# Substitutions in an antibody Fv against human cadherin-23

The target was a cadherin domain of human cadherin-23: TKAEYTAGVATDAKVGSELIQVLALDADIGNNSLVFYSILAIHYFRALANDSEDVGQVFTMGSMDGILRTFDLFMAYSPGYFVVDIVARDLAGHNDTAIIGIYILRDDQRVKIVINEIPDRVRGFEEEF

The starting Fv, with its heavy (HC) and light (LC) chains each numbered sequentially, was: VH: QVQLQQSGPRLVRPSQTLSLTCAISGDSVSSSSASWSWIRQSPSRGLEWLGRTRVRPVDINDYAVSVKSRITVNPDTSRNQFTLQLNSVTPEDTALYYCARRGPGTENGILQLQEYWGQGTLVTVSS VL: QSALTQPASVSGSPGQSITISCTGTSSDVGNLNLINWYQQHPDKAPKVLLYELDKRPSGVSSRFSGSKSGNTASLTISGLQAEDQADYHCSSYSDEDAYVFGGGTKLTVL

Co-folded model of the target and the binder:
Amino acid sequence: TKAEYTAGVATDAKVGSELIQVLALDADIGNNSLVFYSILAIHYFRALANDSEDVGQVFTMGSMDGILRTFDLFMAYSPGYFVVDIVARDLAGHNDTAIIGIYILRDDQRVKIVINEIPDRVRGFEEEF
Amino acid sequence: QVQLQQSGPRLVRPSQTLSLTCAISGDSVSSSSASWSWIRQSPSRGLEWLGRTRVRPVDINDYAVSVKSRITVNPDTSRNQFTLQLNSVTPEDTALYYCARRGPGTENGILQLQEYWGQGTLVTVSS
Amino acid sequence: QSALTQPASVSGSPGQSITISCTGTSSDVGNLNLINWYQQHPDKAPKVLLYELDKRPSGVSSRFSGSKSGNTASLTISGLQAEDQADYHCSSYSDEDAYVFGGGTKLTVL
């Protein structure tokens, strides 16, 4: 099962800002080993476009803590959003994947419509809170 | 392999515009995974990042605050190069100027490193 | 001057370990985990030595290591060799300038 997360990034966010923390709780991965997180791909979607473009490292992922942070400035990417493919791996070779949707928030968009731009939600980490 | 070749004048008079060109081989100035920077070095200030450009996926131009009012970095996709234009120079702009690529190195495809630098151009600003 | 402060010079004898500091503010400079270190020999462009605080590109000796404590990142060179004599620069992202370098440190091997 593929977990889905959602977060926002302000257009004036500092580089290095924490956006969201992911956690691998799948029994196949985490119970008996260290878990390492990494980014597989970053997809950028311009507003109103049907297609995406793979982009370089505009986020970083803490390999041990699962914290996704900014690694670029985001004013020029507005309006738009990112889909970040991540993986959690243990030393036994098990892995699990997740998707993080990152909306780029402008002042006039922060309250009203962010949810409609996120990929389909899947069960998973929501039950853990 | 990526290589960066610089060209431009070495002497510029105060109040004039300093213009330098960086030609790219082994990559495209319009690459979505890399950005293209100018950096200068002087004995009094050390290394100073001046600004960058990236054409894809979106046009990005970021400039250092100290030069923001005077600088333009322009990509030229048809010639696969990018330029520095610094207006209204003073003797304090005398420095060794480098162009550089920030992007994937030899290690992995999304990592952003400044591994490729031009050869450097010493520009003197004096009357 | 620079938002990242380095000592102007350090020295050491062959075989010793030395440390070069790079100090900044958390509000003006980005996350210290994003600190890069460059080595620069005379008349050459800087070369990436470490990235993201403590990671080494292929071909960089394990004698070079990075760490941080508080607002200070440190480059440590163990087993000092004559070829290590060079200038060393730290860099990071800054909210105001997007990217900044420290003032540089000249390492002299005695």

All structures and binding effects described here were computed rather than measured, and remain predictions however plausible they look.

## HC R52K + P57Y

Combining R52K + P57Y in CDR-H2 gave a variant that ranked lower than the starting Fv, which stayed as the template. HC Lys52 kept the positive charge but lacked the guanidinium group, and HC Tyr57 replaced a rigid proline with a large aromatic residue. Neither Fv could be placed reliably on the target, so contacts could not explain the difference.

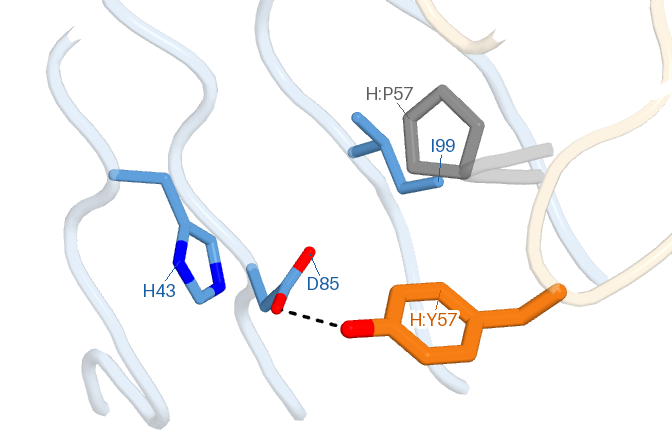
HC P57Y near target His43, Asp85 and Ile99, with the old binder overlaid on the new pose, the old side chain gray, the new one orange and target residues blue. Here and below, any dashes link polar atoms that lie close in one sampled model; a bond that most other predictions lack is treated as absent in the text.

## HC R54W + I110Q

The predicted effect of HC R54W + I110Q was negative, and neither was kept. The pair exchanged a charge for an indole in CDR-H2 and made a hydrophobic CDR-H3 position polar. The binding mode was uncertain both before and after.

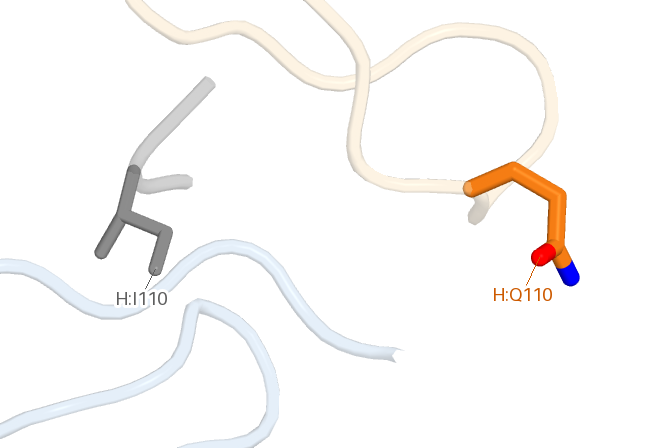
HC I110Q, with the old binder overlaid on the new pose and no target residue near enough to draw.

## HC R54L + P57Y

With HC R54L + P57Y, the Fv was predicted to bind more weakly than the template. Its position on the target again remained unresolved. Replacing HC Arg54 and introducing HC Tyr57 had each now accompanied two setbacks, but always in pairs, so their individual effects were unknown.

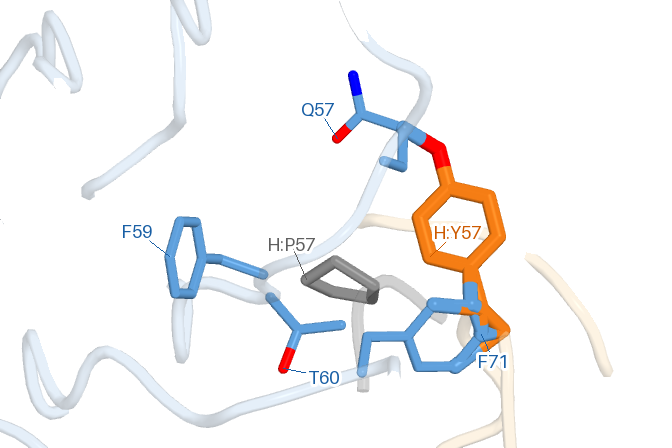
HC P57Y beside target Gln57, Phe59, Thr60 and Phe71, with the old binder superposed on the new pose.

## HC P57H

HC P57H alone was inferior by the score and was dropped. Proline restricts the backbone, so histidine may have loosened a useful CDR-H2 conformation, although there was no dependable complex against which to check that idea.

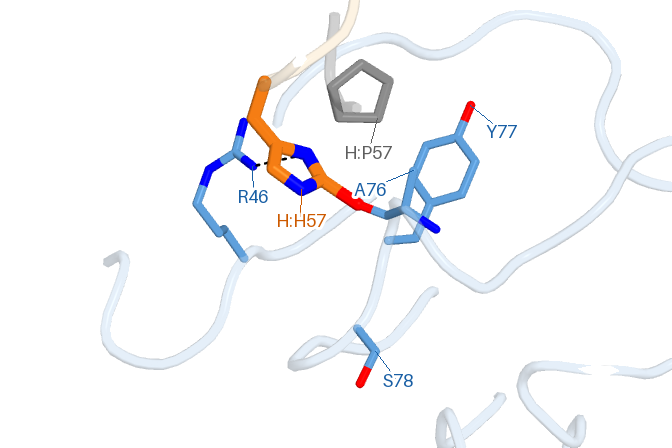
HC P57H near target Arg46, Ala76, Tyr77 and Ser78, with the old binder overlaid on the new pose.

## HC R56N + R102F

The HC R56N + R102F variant ranked lower, leaving the starting Fv as the template. It removed a positive charge from both CDR-H2 and CDR-H3, supplying a neutral amide and a phenyl ring respectively. No well-defined interface emerged to account for the result.

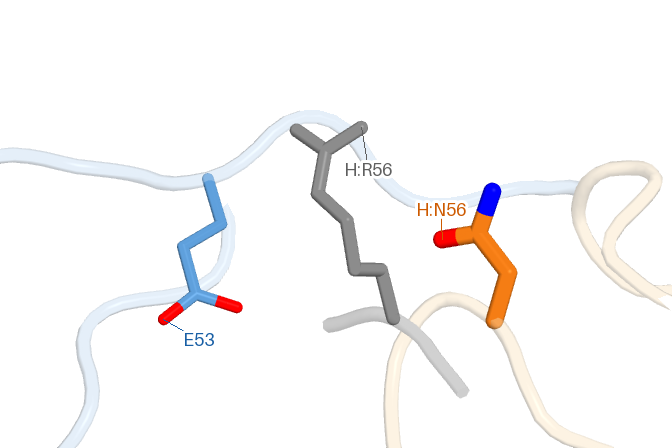
HC R56N shown with target Glu53.

## HC S33T + R102Y

HC S33T + R102Y ranked far higher and became the template. For the first time, the Fv had a well-defined placement. HC Thr33 in CDR-H1 rested against target Asp54 and Val55, whereas HC Tyr102 in CDR-H3 made no consistent target contact in this model.

Threonine's extra methyl group may have improved packing against the valine, and tyrosine may have helped organize CDR-H3. Because the substitutions arrived together, neither could take the credit alone. Phenylalanine at HC 102 had been part of an unfavorable pair, so an aromatic ring there did not guarantee a gain.

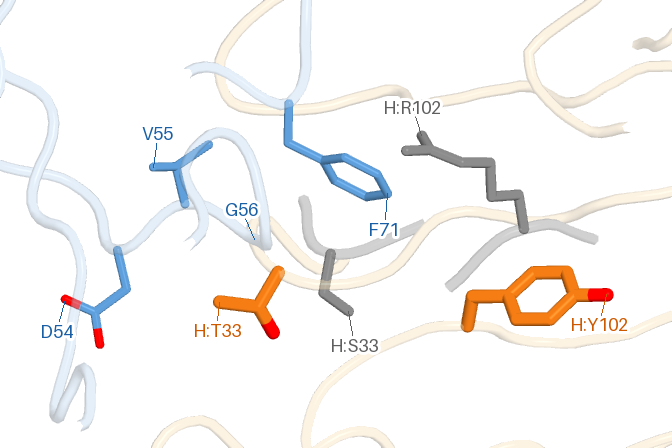
HC S33T + R102Y with target Asp54, Val55, Gly56 and Phe71.

## HC I110V

HC I110V left the ranking essentially unchanged and was not adopted. In CDR-H3, HC Ile110 had only grazed target Ser38, Ile39, Leu40 and Arg89, and the shorter valine just brushed Ile39.

Elsewhere, HC Leu111 gained contacts with target Ala41 and Gln57, while packing was lost between LC Leu34 and target Thr60 and between LC Tyr93 and target Val15. Such a loosely engaged side chain could apparently spare a carbon.

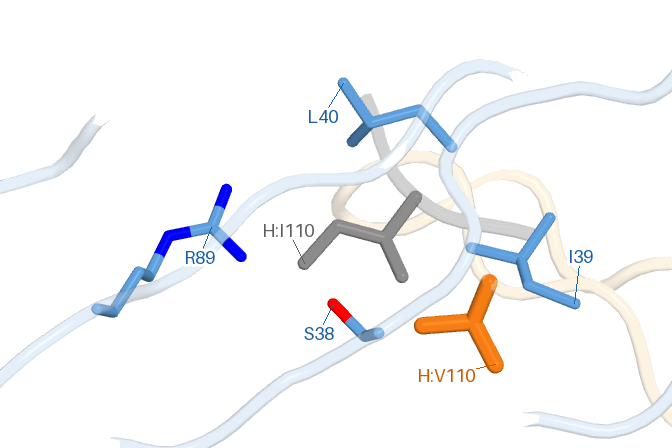
HC I110V beside target Ser38, Ile39, Leu40 and Arg89.

## HC V58E

With HC V58E in CDR-H2, the modelled interface deteriorated sharply, so valine stayed. HC Val58 had nestled against target Tyr44, Ala76 and Tyr77, of which glutamate retained only Ala76. The neighbors were disturbed too: HC Arg56 lost its salt bridge to target Glu53, and HC Pro57 exchanged target Tyr44 for Ala76 and Tyr77, giving up its backbone hydrogen bond to target Arg46.

The likely cause was the cost of desolvating a carboxylate against a largely nonpolar patch, with the loop rearranging in response.

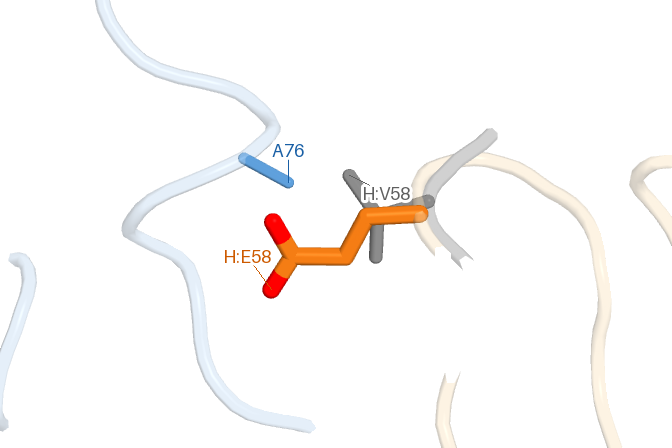
HC V58E next to target Ala76, with the old binder superposed on the new pose.

## LC D95M

The CDR-L3 substitution LC D95M was predicted to bind far more weakly and was discarded. LC Asp95 had accepted a hydrogen bond from the backbone of target Val15. Methionine, a poor acceptor, simply lay against target Gly16.

The Fv also shifted, costing HC Pro57 its contacts with target Arg46 and Glu53 while other heavy-chain contacts formed. This suggested that a small polar anchor on the light chain helped orient the whole binder.

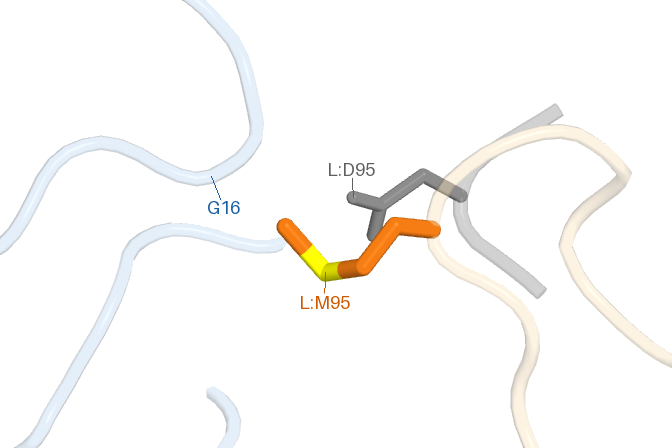
LC D95M next to target Gly16, with the old binder overlaid on the new pose.

## HC T106K + LC N33E

HC T106K + LC N33E was superior by the score, and both substitutions entered the template. In CDR-L1, LC Asn33 had scarcely reached target Arg69, whereas glutamate packed against it and formed a salt bridge, albeit close to the like-charged target Asp65. In CDR-H3, HC Thr106 had lacked a consistent partner, and lysine only skimmed target Leu40.

HC Pro104, Ile110 and Leu111 also gained packing, while HC Ser32 lost a main-chain hydrogen bond to target Gly56. The new charge pair was an attractive explanation, but its effect was not separated from that of the lysine.

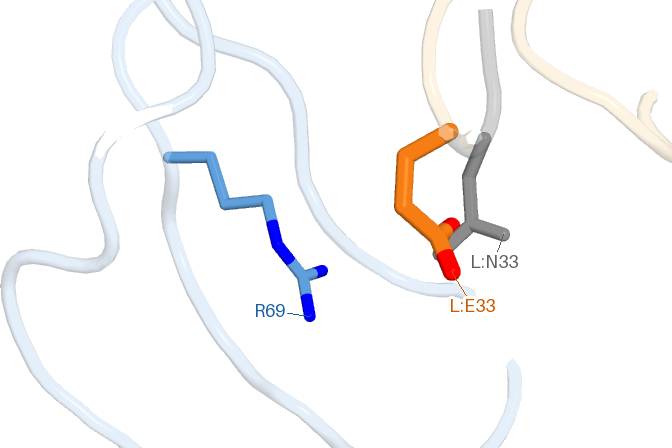
LC N33E shown with target Arg69.

## HC T33K + L111I

The predicted effect of HC T33K + L111I was neutral, and the template stood. HC Lys33 lay against target Asp54 and Val55 just as threonine had. HC Ile111 preserved leucine's main-chain hydrogen bond to target Ile39 and its packing along Ile39, Leu40 and Ala41, and also reached target Ile42 and Gln57. Meanwhile, LC Asp95 traded a salt bridge with target Lys14 for contacts with Val15.

Main-chain pairing with a target strand can accommodate different side chains, which may be why the isomer was tolerated. The added contacts brought no net gain.

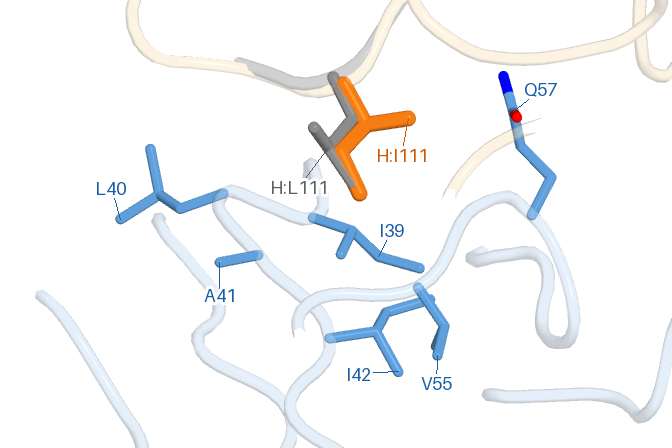
HC L111I among target Ile39, Leu40, Ala41, Ile42, Val55 and Gln57.

## LC L34Q

LC L34Q in CDR-L1 ranked slightly higher and was carried forward. Glutamine retained leucine's packing against target Thr60 and Phe71 while adding hydrogen bonds to Thr60 and the backbone of target Thr70. An amide seemed to suit this partly polar surface, though desolvating it may have consumed much of the benefit.

Farther away, HC Leu111 gained a main-chain hydrogen bond with target Leu40 but lost packing against Leu40 and Ala41, and LC Lys55 came against target Ser63.

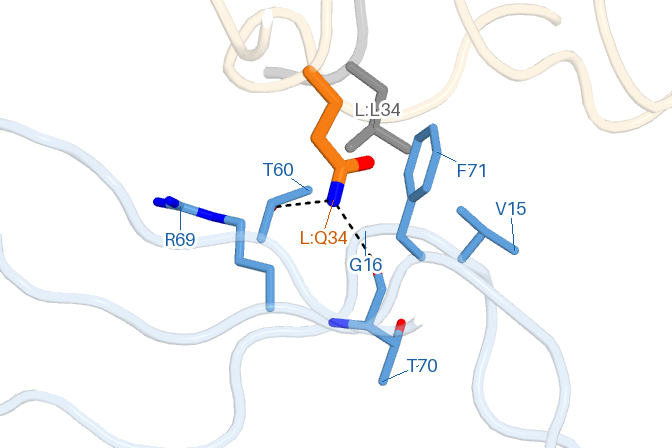
LC L34Q with target Val15, Gly16, Thr60, Arg69, Thr70 and Phe71.

## HC R54F + R56T

HC R54F + R56T had a strongly negative predicted effect and was not retained. In the template, HC Arg54 formed a salt bridge with target Asp72 and a hydrogen bond to Tyr77, while HC Arg56 paired with target Glu53. Neither phenylalanine nor threonine could supply those charges, and the variant no longer had a reliable placement.

Charge complementarity in CDR-H2 therefore appeared important, although the pair did not reveal which arginine mattered more.

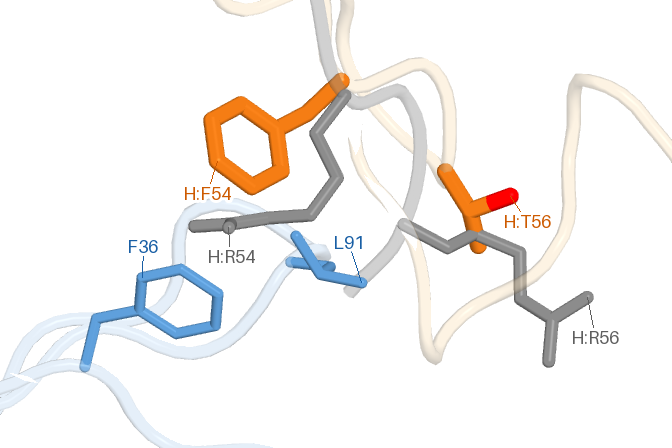
HC R54F + R56T with target Phe36 and Leu91, the old binder superposed on the new pose.

## HC P57K + LC Q34Y

The variant carrying HC P57K + LC Q34Y ranked far lower, and the template was kept. HC Pro57 had fitted against target Tyr44, Glu53 and Val55, with its backbone hydrogen-bonded to Arg46. Lysine made only glancing contact with target Arg46. The links from HC Arg54 to target Tyr77 and from HC Arg56 to target Glu53 also disappeared.

LC Tyr34, by contrast, kept glutamine's hydrogen-bond partners and extended its packing to target Val15, Gly16 and Thr70. The contacts thus pointed to the loss of proline, in keeping with the earlier HC P57H result, but a cost from tyrosine could not be excluded.

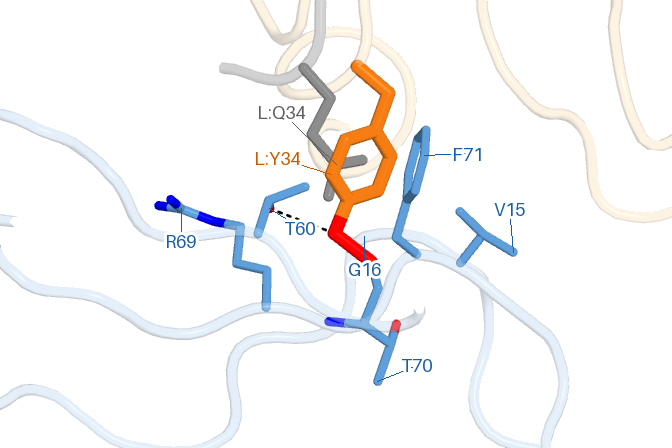
LC Q34Y among target Val15, Gly16, Thr60, Arg69, Thr70 and Phe71.

## LC Q34L + E96D

LC Q34L + E96D ranked about level with the template and did not replace it. The restored LC Leu34 touched target Val15 and Phe71 but lacked glutamine's hydrogen bonds to Thr60 and Thr70. Neither acid at LC 96 in CDR-L3 engaged the target consistently.

New hydrogen bonds from LC Glu52 to target Thr60 and from LC Asn31 to the backbone of target Gly16 may have compensated. The tie also suggested that glutamine's advantage was marginal.

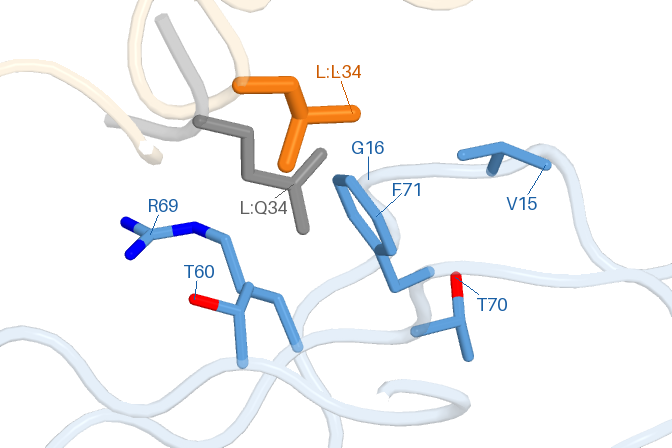
LC Q34L beside target Val15, Gly16, Thr60, Arg69, Thr70 and Phe71.

## LC E33Y + Q34L

With LC E33Y + Q34L, predicted binding was about the same, so the template was unchanged. In that template, LC Glu33 still lay against target Arg69 and near Asp65, but no longer showed the salt bridge. Tyrosine kept the packing, hydrogen-bonded to target Arg69 and removed the close approach of like charges. LC Leu34 again gave up glutamine's hydrogen bonds and rested against target Val15 and Phe71.

Small effects may have cancelled, but a negative charge at LC 33 appeared dispensable in this setting.

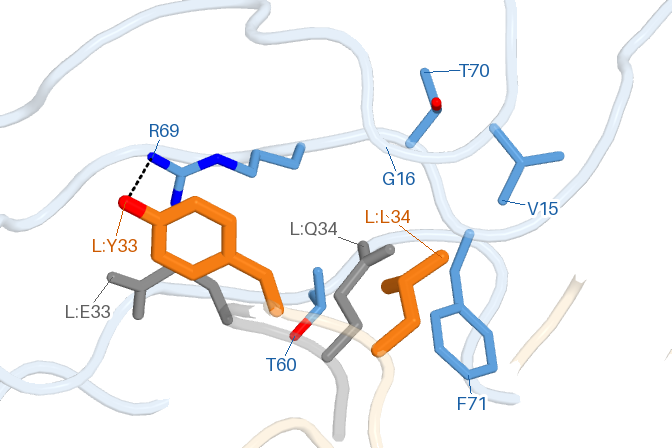
LC E33Y + Q34L with target Val15, Gly16, Thr60, Arg69, Thr70 and Phe71.

## The final design

The best design carried HC S33T + R102Y + T106K and LC N33E + L34Q. It ranked far higher than the starting Fv and had a confidently modelled interface, in which HC Tyr102 now lay against target Phe71.

Its sequence was: VH: QVQLQQSGPRLVRPSQTLSLTCAISGDSVSSSTASWSWIRQSPSRGLEWLGRTRVRPVDINDYAVSVKSRITVNPDTSRNQFTLQLNSVTPEDTALYYCARYGPGKENGILQLQEYWGQGTLVTVSS VL: QSALTQPASVSGSPGQSITISCTGTSSDVGNLEQINWYQQHPDKAPKVLLYELDKRPSGVSSRFSGSKSGNTASLTISGLQAEDQADYHCSSYSDEDAYVFGGGTKLTVL

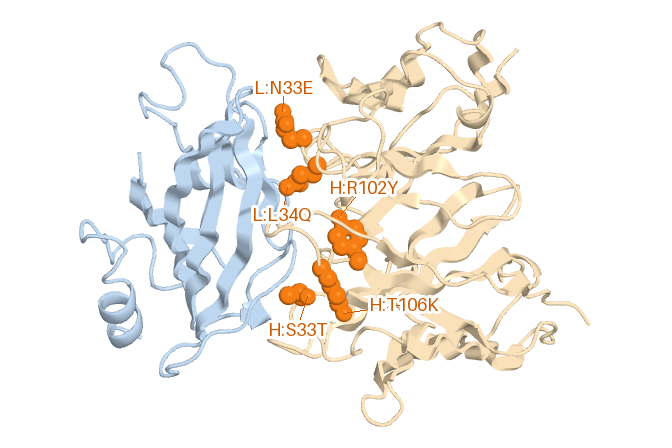
The whole final complex, with the target pale blue, the binder pale orange and side chains that differ from the start as orange spheres.

## What the predictions favored

The clearest preferences lay in CDR-H2. The predictions favored positive charges facing the target's acids, with HC Arg52 and Arg54 at target Asp72 and HC Arg56 at target Glu53. Beside them, they favored rigid HC Pro57 and nonpolar HC Val58 over the patch formed by target Tyr44, Ala76 and Tyr77. On the light chain, they favored a short acidic hydrogen-bond acceptor, LC Asp95, beside target Lys14 and Val15. HC Thr33 and Tyr102 brought the largest gain as a pair, and HC Lys106 with LC Glu33 added a further one.

Other positions were more permissive. Along target Ile39 to Ile42, similar aliphatic residues served at HC 110 and 111, with HC 111 pairing through its backbone. Glutamate or tyrosine at LC 33 could reach target Arg69, and glutamine at LC 34 held at most a slight edge over leucine near target Thr60 and Phe71.

The changes to avoid, by these predictions, were removing HC Arg54 and Arg56 together, replacing HC Pro57, putting an acid at HC 58, and exchanging LC Asp95 for a hydrophobic side chain.